The binder covered a largely helical surface on a bacterial DUF2218 domain-containing protein, where arginines, lysines and histidines lay among aromatic side chains. It was a 94-residue minibinder that met this surface with its first and third helices and its C-terminal loop. All structures were computer models, and the effects on binding were predicted from them rather than measured.

Target sequence: MPRSIATVTTENASRYLRQLCKHWSHRFAVEYDPEDLRQGFIDFGDGRRKVWLTAEGTLLTLTASDEQAEGLPELEVIVAKHIQRFAFKEELEFVWKPES

Starting binder sequence: SDEEEIERAFREVEEVIDFFDEFEKYSLEEQLATLEMIRRLLKILSNYMRIRAVRRAMEYLNMALRDLVNFTKGKFGREEVKEFEKELPPKEPF

Computed backbone of the complex, before any changes:
């Protein structure tokens, strides 16, 4: 399963995890603990695309997965764009690396 | 000054993030007041769209407004949010 990983350094790692999971919970299947913001999971319900988040200290780790490898760059952009909206006062650097 | 107005607006945007977690527990009156606060912030920030951080904050507020309007509509009915729905940006696939 094609996967891509980005690790983002920010003092707001837990906040961005919460915000993304809350936003997408309105439309997709999302798993996270609002009282323990260390892990989040989003299933877009299309049998293809999934996202995992972990927040530990200043490290926000994002894993994007698409069963169709050619769609993975688009998912990377979608995830980064949403998090950058939450991070409106800081410029985040997203460097996506293939897992496989 | 413009900088002071923008910075004050940004602090209020960050407060919207905090309200977002508690919004679902609010009364109808409190929910409508929160939606109106978001509309007011969008209007203020619209004067500063030349600034990238302002455009990002507005994108966030529009996304939040849509999410929260949909919640209020589902709980209290469409008539209660009719005016807010008219001002929503086009729905995004994500």
């Amino acid at each position: 399963m094609p996967r891509s990983i980005a690790t983002v350094t920010t003092e707001n790692a837990s906040r961005y995890l919460r915000q993304l999971c809350k936003h997408w919970s309105h439309r997709f299947a999302v798993e996270y603990d609002p009282e323990d913001l260390r892990q989040g999971f989003i299933d877009f319900g299309d049998g293809r695309r999934k996202v995992w988040l972990t927040a530990e200290g200043t490290l926000l780790t994002l894993t994007a997965s698409d069963e169709q490898a050619e769609g993975l760059p688009e998912l990377e952009v979608i995830v980064a764009k949403h998090i950058q909206r939450f991070a409106f006062k800081e410029e985040l650097e997203f460097v996506w690396k293939p897992e496989s | 000054s413009d900088e002071e107005e923008i910075e004050r607006a940004f602090r209020e945007v960050e407060e919207v993030i905090d309200f977002f977690d508690e919004f679902e527990k609010y009364s109808l009156e409190e929910q409508l007041a929160t939606l109106e606060m978001i509309r007011r912030l969008l209007k203020i920030l619209s004067n500063y769209m030349r600034i990238r951080a302002v455009r990002r904050a507005m994108e966030y507020l529009n996304m939040a407004l849509r999410d929260l309007v949909n919640f209020t509509k589902g709980k209290f009915g469409r008539e209660e949010v009719k005016e807010f729905e008219k001002e929503l940006p086009p729905k995004e696939p994500f």

Each trial was compared with the template, meaning the best design up to that point.

## Trial 1: Asp67Gln

The predicted effect of Asp67Gln on binding was unfavorable. In the binder's third helix, Asp67 had hydrogen-bonded to target His23 and rested against His23 and His26. Glutamine kept these contacts and also reached the His23 backbone, while binder Asp21 stopped packing against target Arg18. The local contacts did not explain the loss, though a negative charge may have suited this basic surface.

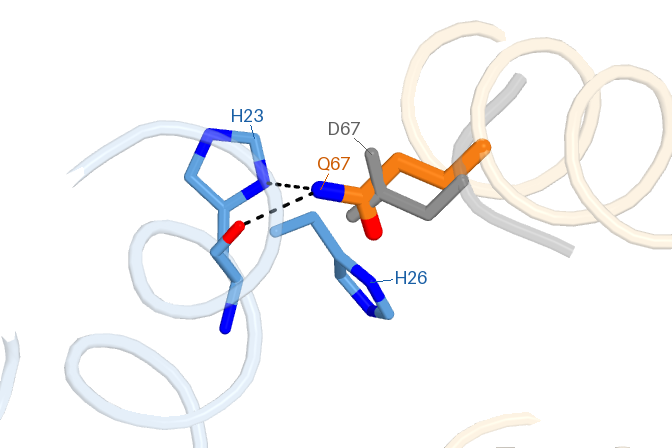
Asp67Gln beside target His23 and His26, with the old side chain gray, the new one orange and target residues blue. The close-ups each come from a single predicted structure, whose polar contacts are dashed; some don't hold up in repeat predictions, and the text doesn't count them.

## Trial 2: Asp21Leu

When Asp21Leu was introduced, predicted binding improved greatly. Asp21, in the binder's first helix, had formed a salt bridge with target Arg18. Leucine gave up that pairing and lay against both Arg18 and Gln19, suggesting that the carbon portions of these polar side chains offered a useful nonpolar surface. Binder Glu22 now paired with Arg18, binder Glu14 switched from target Lys89 to Arg15, and binder Phe23 met target His26. This variant became the template.

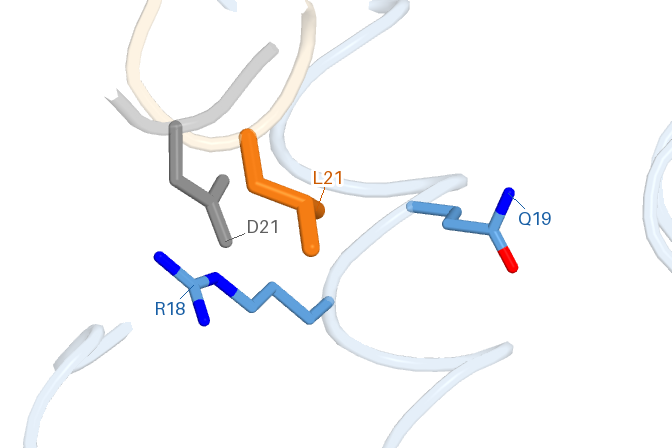
Asp21Leu with target Arg18 and Gln19.

## Trial 3: Glu14Met

The Glu14Met variant showed essentially unchanged binding in the prediction. Methionine preserved this first-helix position's contact with target Phe88 but lost the salt bridge to Arg15. A new bridge between binder Glu7 and target Lys89 may have compensated. The template kept Glu14.

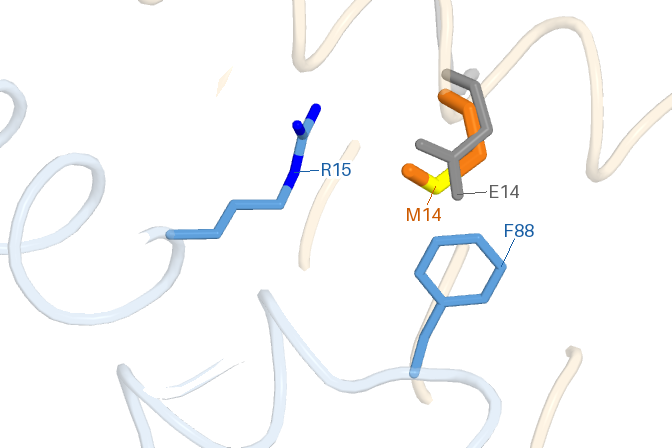
Glu14Met with target Arg15 and Phe88.

## Trial 4: Glu14Trp/Ala57Tyr/Met63Gln

The computed effect of Glu14Trp/Ala57Tyr/Met63Gln on binding was strongly unfavorable. In the template, Glu14 and third-helix Ala57 both touched target Phe88, while binder Met63 lay against target His23, Arg85 and Phe86. The variant could not be placed reliably, so its contacts were unknown. Large rings may have crowded Phe88, and glutamine may have been too polar for the methionine's site, but no swap could be singled out.

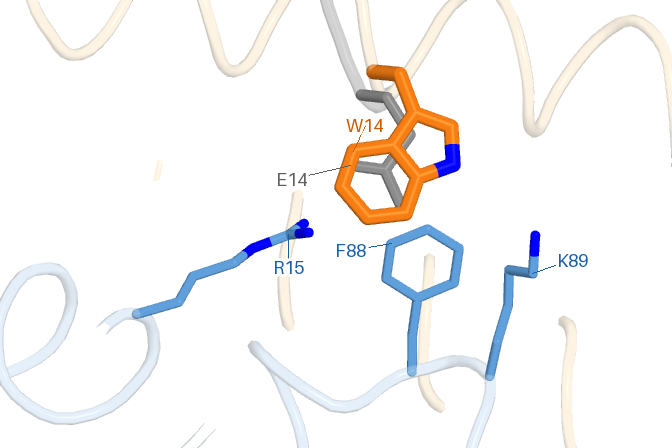
Glu14Trp with target Arg15, Phe88 and Lys89, the variant superimposed on the template's pose.

## Trial 5: Phe10Ile/Glu14Asp/Arg56Thr

Introducing Phe10Ile/Glu14Asp/Arg56Thr greatly weakened predicted binding. Binder Phe10 and Glu14 had met target Phe88 from the first helix, and Arg56 had met it from the third while pairing with target Glu91. No dependable binding arrangement emerged for the variant. Each swap shortened a side chain, so together they may have left Phe88 poorly covered.

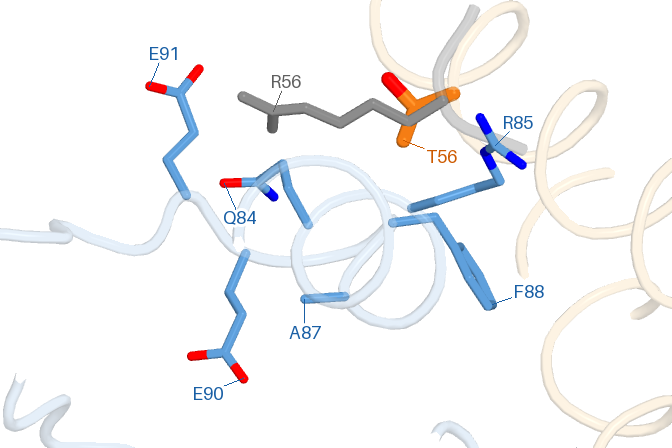
Arg56Thr with nearby target residues, including Gln84, Phe88 and Glu91.

## Trial 6: Glu24Lys/Arg56Asn/Phe94Ile

The Glu24Lys/Arg56Asn/Phe94Ile variant showed much poorer modelled binding. Reversing the charge of first-helix Glu24 removed its salt bridge to target Lys22. Binder Asn56 still touched target Phe88 but no longer reached Gln84 or Glu91. At the binder's C-terminus, isoleucine stayed against target Trp24, Phe28, Phe44 and Ile78, but lost the Arg49 contact and the backbone hydrogen bonds to Trp24, Arg27 and His82. Any of these losses could have contributed.

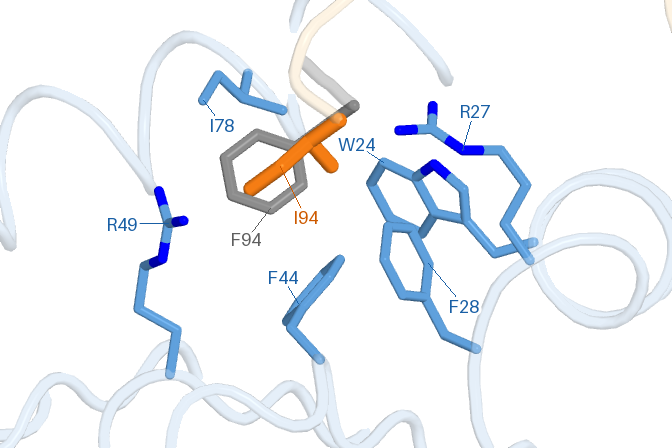
Phe94Ile among target Trp24, Arg27, Phe28, Phe44, Arg49 and Ile78.

## Trial 7: Glu14Asn

The predicted effect of Glu14Asn on binding was negligible. The shorter, neutral side chain only grazed target Arg15 and Phe88, and binder Glu7 again paired with target Lys89. Taken with the methionine result, this suggested that the Arg15 salt bridge was replaceable. The swap was not carried forward.

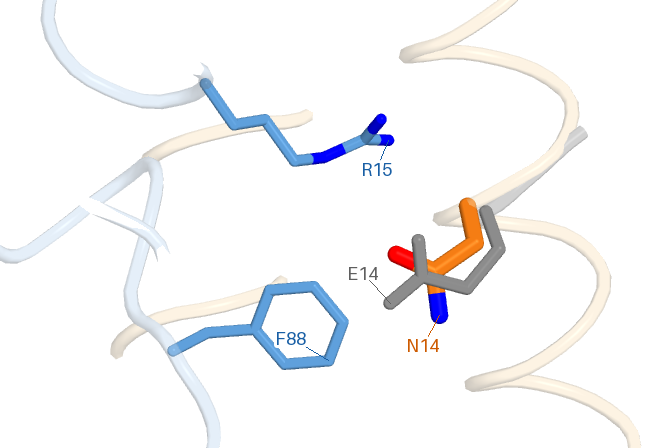
Glu14Asn with target Arg15 and Phe88.

## Trial 8: Phe23Leu/Asp67Asn/Glu92Tyr

When Phe23Leu/Asp67Asn/Glu92Tyr was introduced, computed binding fell sharply. Binder Phe23 had lain against target Lys22 and His26, binder Asp67 had hydrogen-bonded to target His23, and Glu92 in the binder's terminal loop had paired with target Arg85. None of the replacements held a consistent contact. The binder also shifted, and its Leu21 and Glu22 lost touch with target Arg18. Removing acidic groups from a basic interface was a plausible cause, although the swaps were not separated.

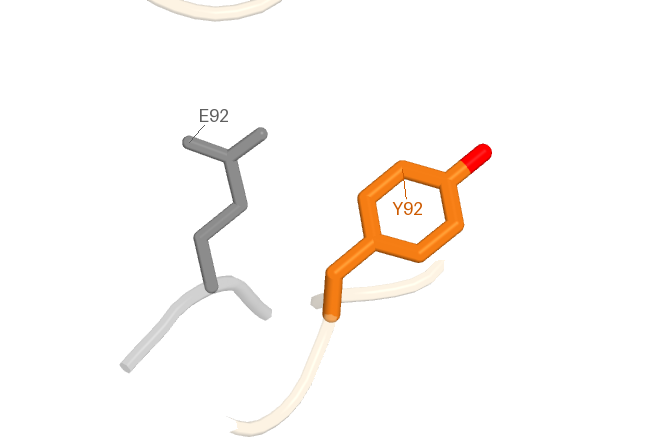
Glu92Tyr, with the template superimposed on the variant's pose and no target residue near enough to draw.

## Trial 9: Glu92Gln

The Glu92Gln variant showed much poorer predicted binding. Glutamine only brushed target Arg27 and Arg85, the salt bridge was gone, and binder Met63 also lost contact with Arg85. Because glutamine is nearly the size of glutamate, this single swap pointed to the negative charge as the feature that helped secure the loop.

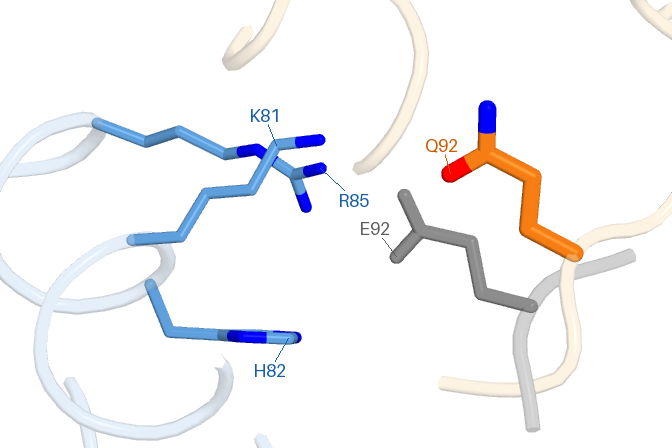
Glu92Gln with target Lys81, His82 and Arg85.

## Trial 10: Phe10Asn

The modelled effect of Phe10Asn on binding was strongly unfavorable. The phenylalanine ring on the binder's first helix had covered target Phe88 and Lys89, whereas asparagine made no lasting contact. Binder Glu14 also lost its hold on target Arg15 and Phe88. A small polar amide was probably a poor substitute against an aromatic ring and the carbon chain of a lysine.

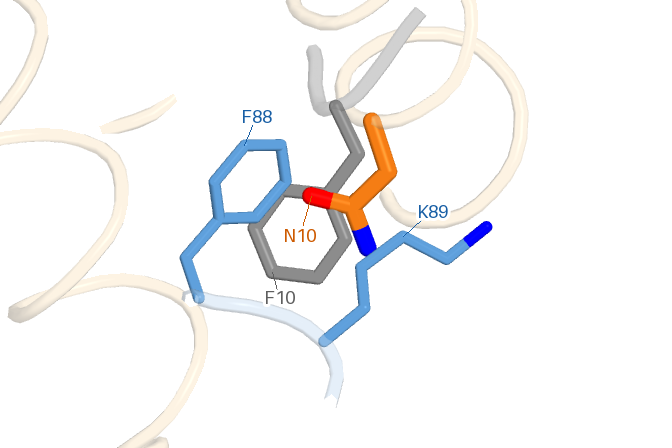
Phe10Asn with target Phe88 and Lys89.

## Trial 11: Phe10Thr

With Phe10Thr in the template, predicted binding weakened. Threonine still touched target Phe88 and Lys89, perhaps explaining why it cost less than asparagine, but it offered less nonpolar surface than the ring. Elsewhere, binder Phe20 gained contact with target Lys22 and His23, while binder Glu14 and Tyr60 lost their packing against target Phe88 and Arg85, respectively. Phe10 stayed.

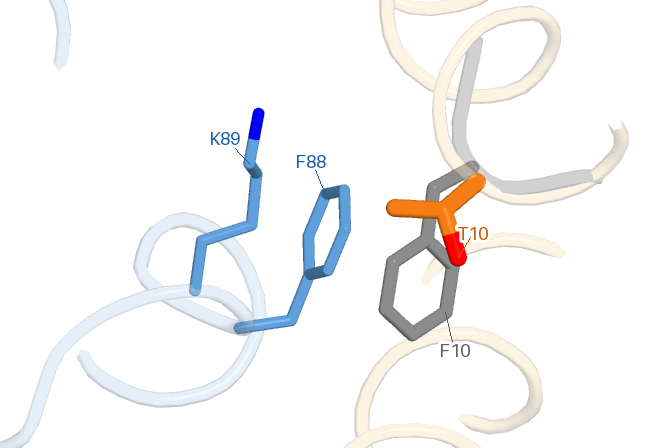
Phe10Thr with target Phe88 and Lys89.

## Trial 12: Pro93Trp

The Pro93Trp variant showed far poorer computed binding. The backbone of Pro93, in the binder's terminal loop, had hydrogen-bonded to target Arg27. Tryptophan lost that bond and lay against target Arg49 and Ile78, both partners of binder Phe94. Phe94 in turn lost its backbone bond to target His82, and binder Met63 came away from target Arg85. Proline's restricted backbone may have held the loop in a shape worth more than the added bulk.

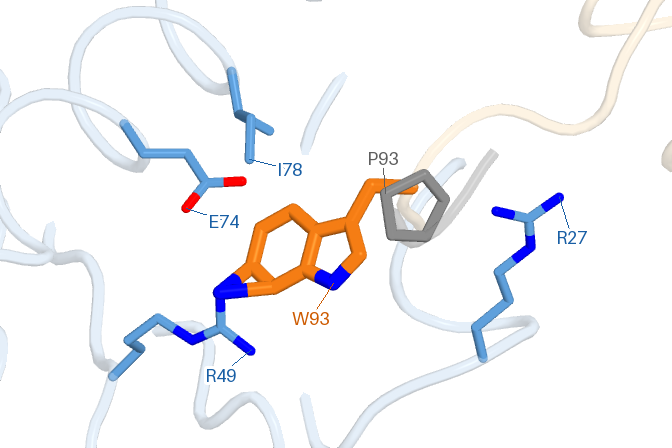
Pro93Trp with target Arg27, Arg49, Glu74 and Ile78.

## Trial 13: Glu14Tyr/Phe20Asp/Glu92Gln

Glu14Tyr/Phe20Asp/Glu92Gln had a strongly unfavorable predicted effect on binding. Binder Glu14 and Glu92 had paired with target Arg15 and Arg85, respectively, while first-helix Phe20 had only skimmed target Lys22. The variant's placement was too uncertain to assign new contacts. Glu92Gln had been very costly alone and could have accounted for the result, leaving the other swaps unresolved.

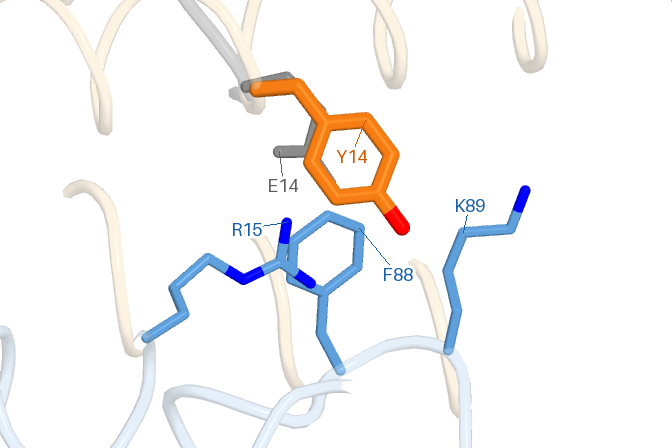
Glu14Tyr with target Arg15, Phe88 and Lys89.

## Trial 14: Phe23Val

When Phe23Val was introduced, predicted binding improved. The first-helix phenylalanine had rested against target Lys22 and His26, whereas valine scarcely reached His26. Binder Leu21 now extended to Lys22, and binder Arg56 hydrogen-bonded to the backbone of target Phe88, although salt bridges from binder Glu22 and Glu59 were lost. Removing the ring may have let neighboring residues settle better, since valine's own contact did not explain the gain. The template now carried Asp21Leu/Phe23Val.

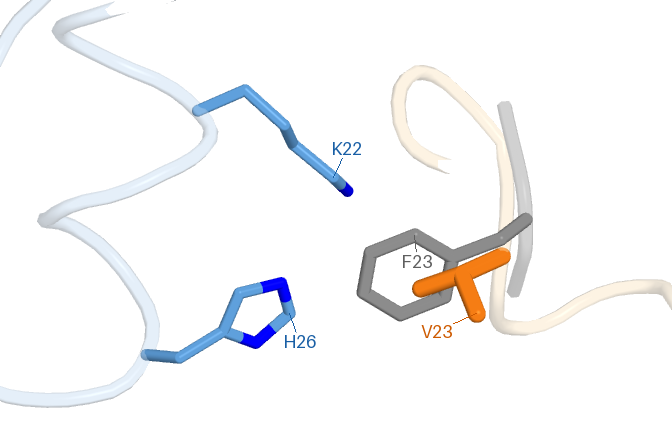
Phe23Val with target Lys22 and His26.

## Trial 15: Ile17Gln/Phe20Leu/Arg56Leu

The Ile17Gln/Phe20Leu/Arg56Leu variant showed better modelled binding. In the binder's first helix, Ile17 had touched target Gln19 and Phe88, and glutamine instead hydrogen-bonded to the backbone of target Phe86. Binder Leu20, like the ring it replaced, only grazed target Lys22. Binder Leu56 stayed against target Gln84 and Phe88, but neither it nor binder Arg52 now paired with target Glu91.

Salt bridges returned from binder Glu14, Glu22 and Glu59 to target Lys89, Arg18 and Arg85, respectively. The new hydrogen bond and leucine's nonpolar fit beside Phe88 were both plausible contributors, but neither was tested alone. All three swaps entered the template.

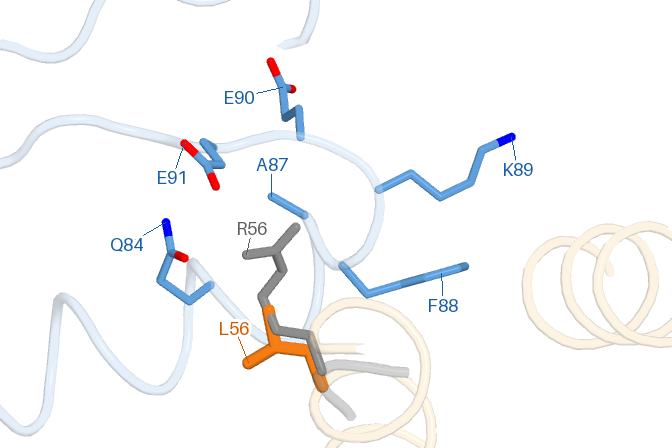
Arg56Leu with nearby target residues, including Gln84, Phe88 and Glu91.

## Trial 16: Lys91Glu

The computed effect of Lys91Glu on binding was about neutral. Lys91, in the binder's terminal loop, had sat near the similarly charged target Arg27, and glutamate formed a salt bridge there. The better pairing brought no clear benefit, perhaps because water competed for the charged groups. The template kept Lys91.

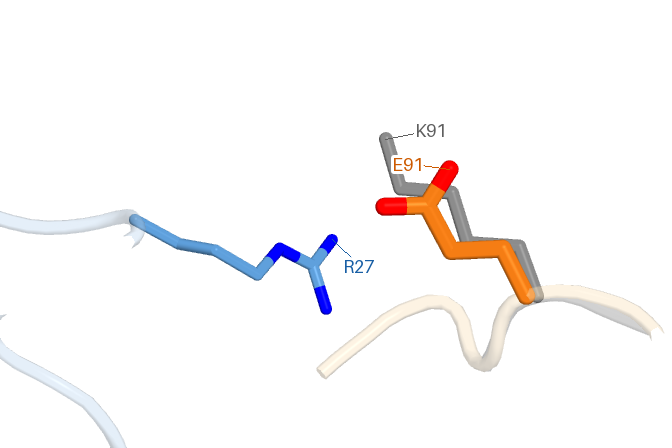
Lys91Glu with target Arg27.

## Trial 17: Glu36Arg

Introducing Glu36Arg left predicted binding essentially unchanged. Neither side chain engaged the target consistently from the binder's second helix, which probably explained the tolerance for a charge reversal. Binder Phe94 lost its packing against target Trp24 and its backbone bond to Arg27 without evident cost. The swap was not retained.

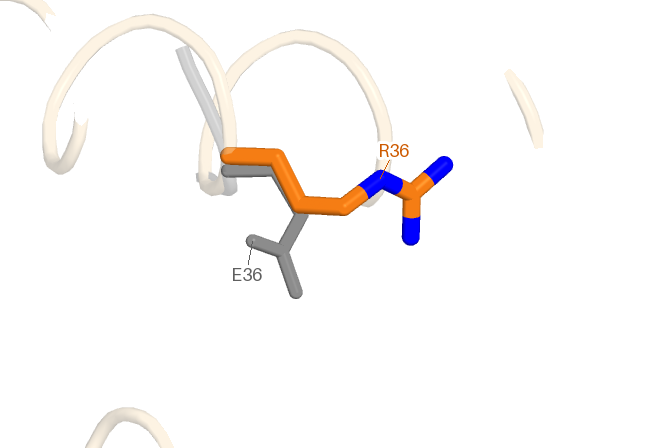
Glu36Arg, with no target residue near enough to draw.

## Trial 18: Phe94Tyr

The Phe94Tyr variant showed about the same predicted binding. The binder's terminal ring stayed against target Phe28, Phe44, Arg49 and Ile78, and the backbone bond to His82 remained. Tyrosine added a hydrogen bond to Arg49 but lost the contacts with Trp24 and Arg27, changes that may have offset one another. The template kept Phe94.

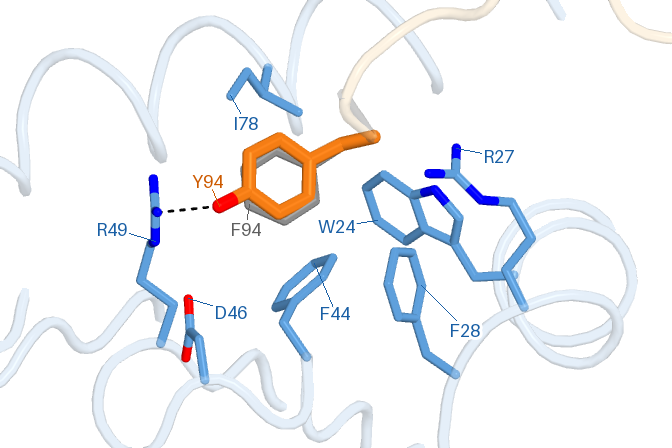
Phe94Tyr among target residues including Trp24, Arg27, Phe28, Phe44, Arg49 and Ile78.

## The overall design and the target's preferences

The best design carried Ile17Gln/Phe20Leu/Asp21Leu/Phe23Val/Arg56Leu. Its interface was modelled with confidence, and its predicted binding was far better than that of the starting binder.

Final binder sequence: SDEEEIERAFREVEEVQDFLLEVEKYSLEEQLATLEMIRRLLKILSNYMRIRAVRLAMEYLNMALRDLVNFTKGKFGREEVKEFEKELPPKEPF

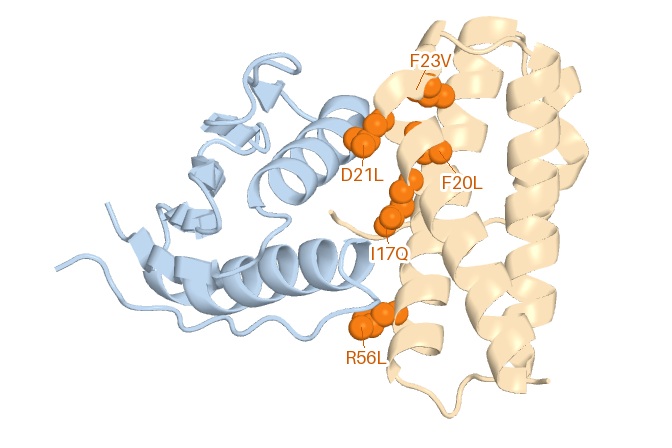
The whole final complex, with the target pale blue, the binder pale orange and side chains that differ from the start as orange spheres.

The predictions favored nonpolar cover for target Phe88 and for the side chains of target Arg18, Gln19 and Lys22. Binder Phe10 served the former, alongside Val13, Leu56 and Ala57, and binder Leu21 served the latter. Valine was preferred to phenylalanine at binder position 23, while Gln17, Leu20 and Leu56 were supported only as a set. In the third helix, Asp67 was preferred to glutamine beside target His23, and binder Tyr60 and Met63 covered target Arg85 and Phe86, though neither was tested alone.

In the binder's terminal loop, the predictions favored a negative charge at 92 for target Arg85, proline at 93, and phenylalanine or tyrosine at 94 against target Phe28, Phe44 and Ile78. Binder positions 14, 36 and 91 tolerated the single swaps tried, so not every salt bridge mattered equally. The predictions argued against small polar residues at 10, neutralizing 92, tryptophan at 93 and, less certainly, enlarging or shortening several side chains around target Phe88 at once.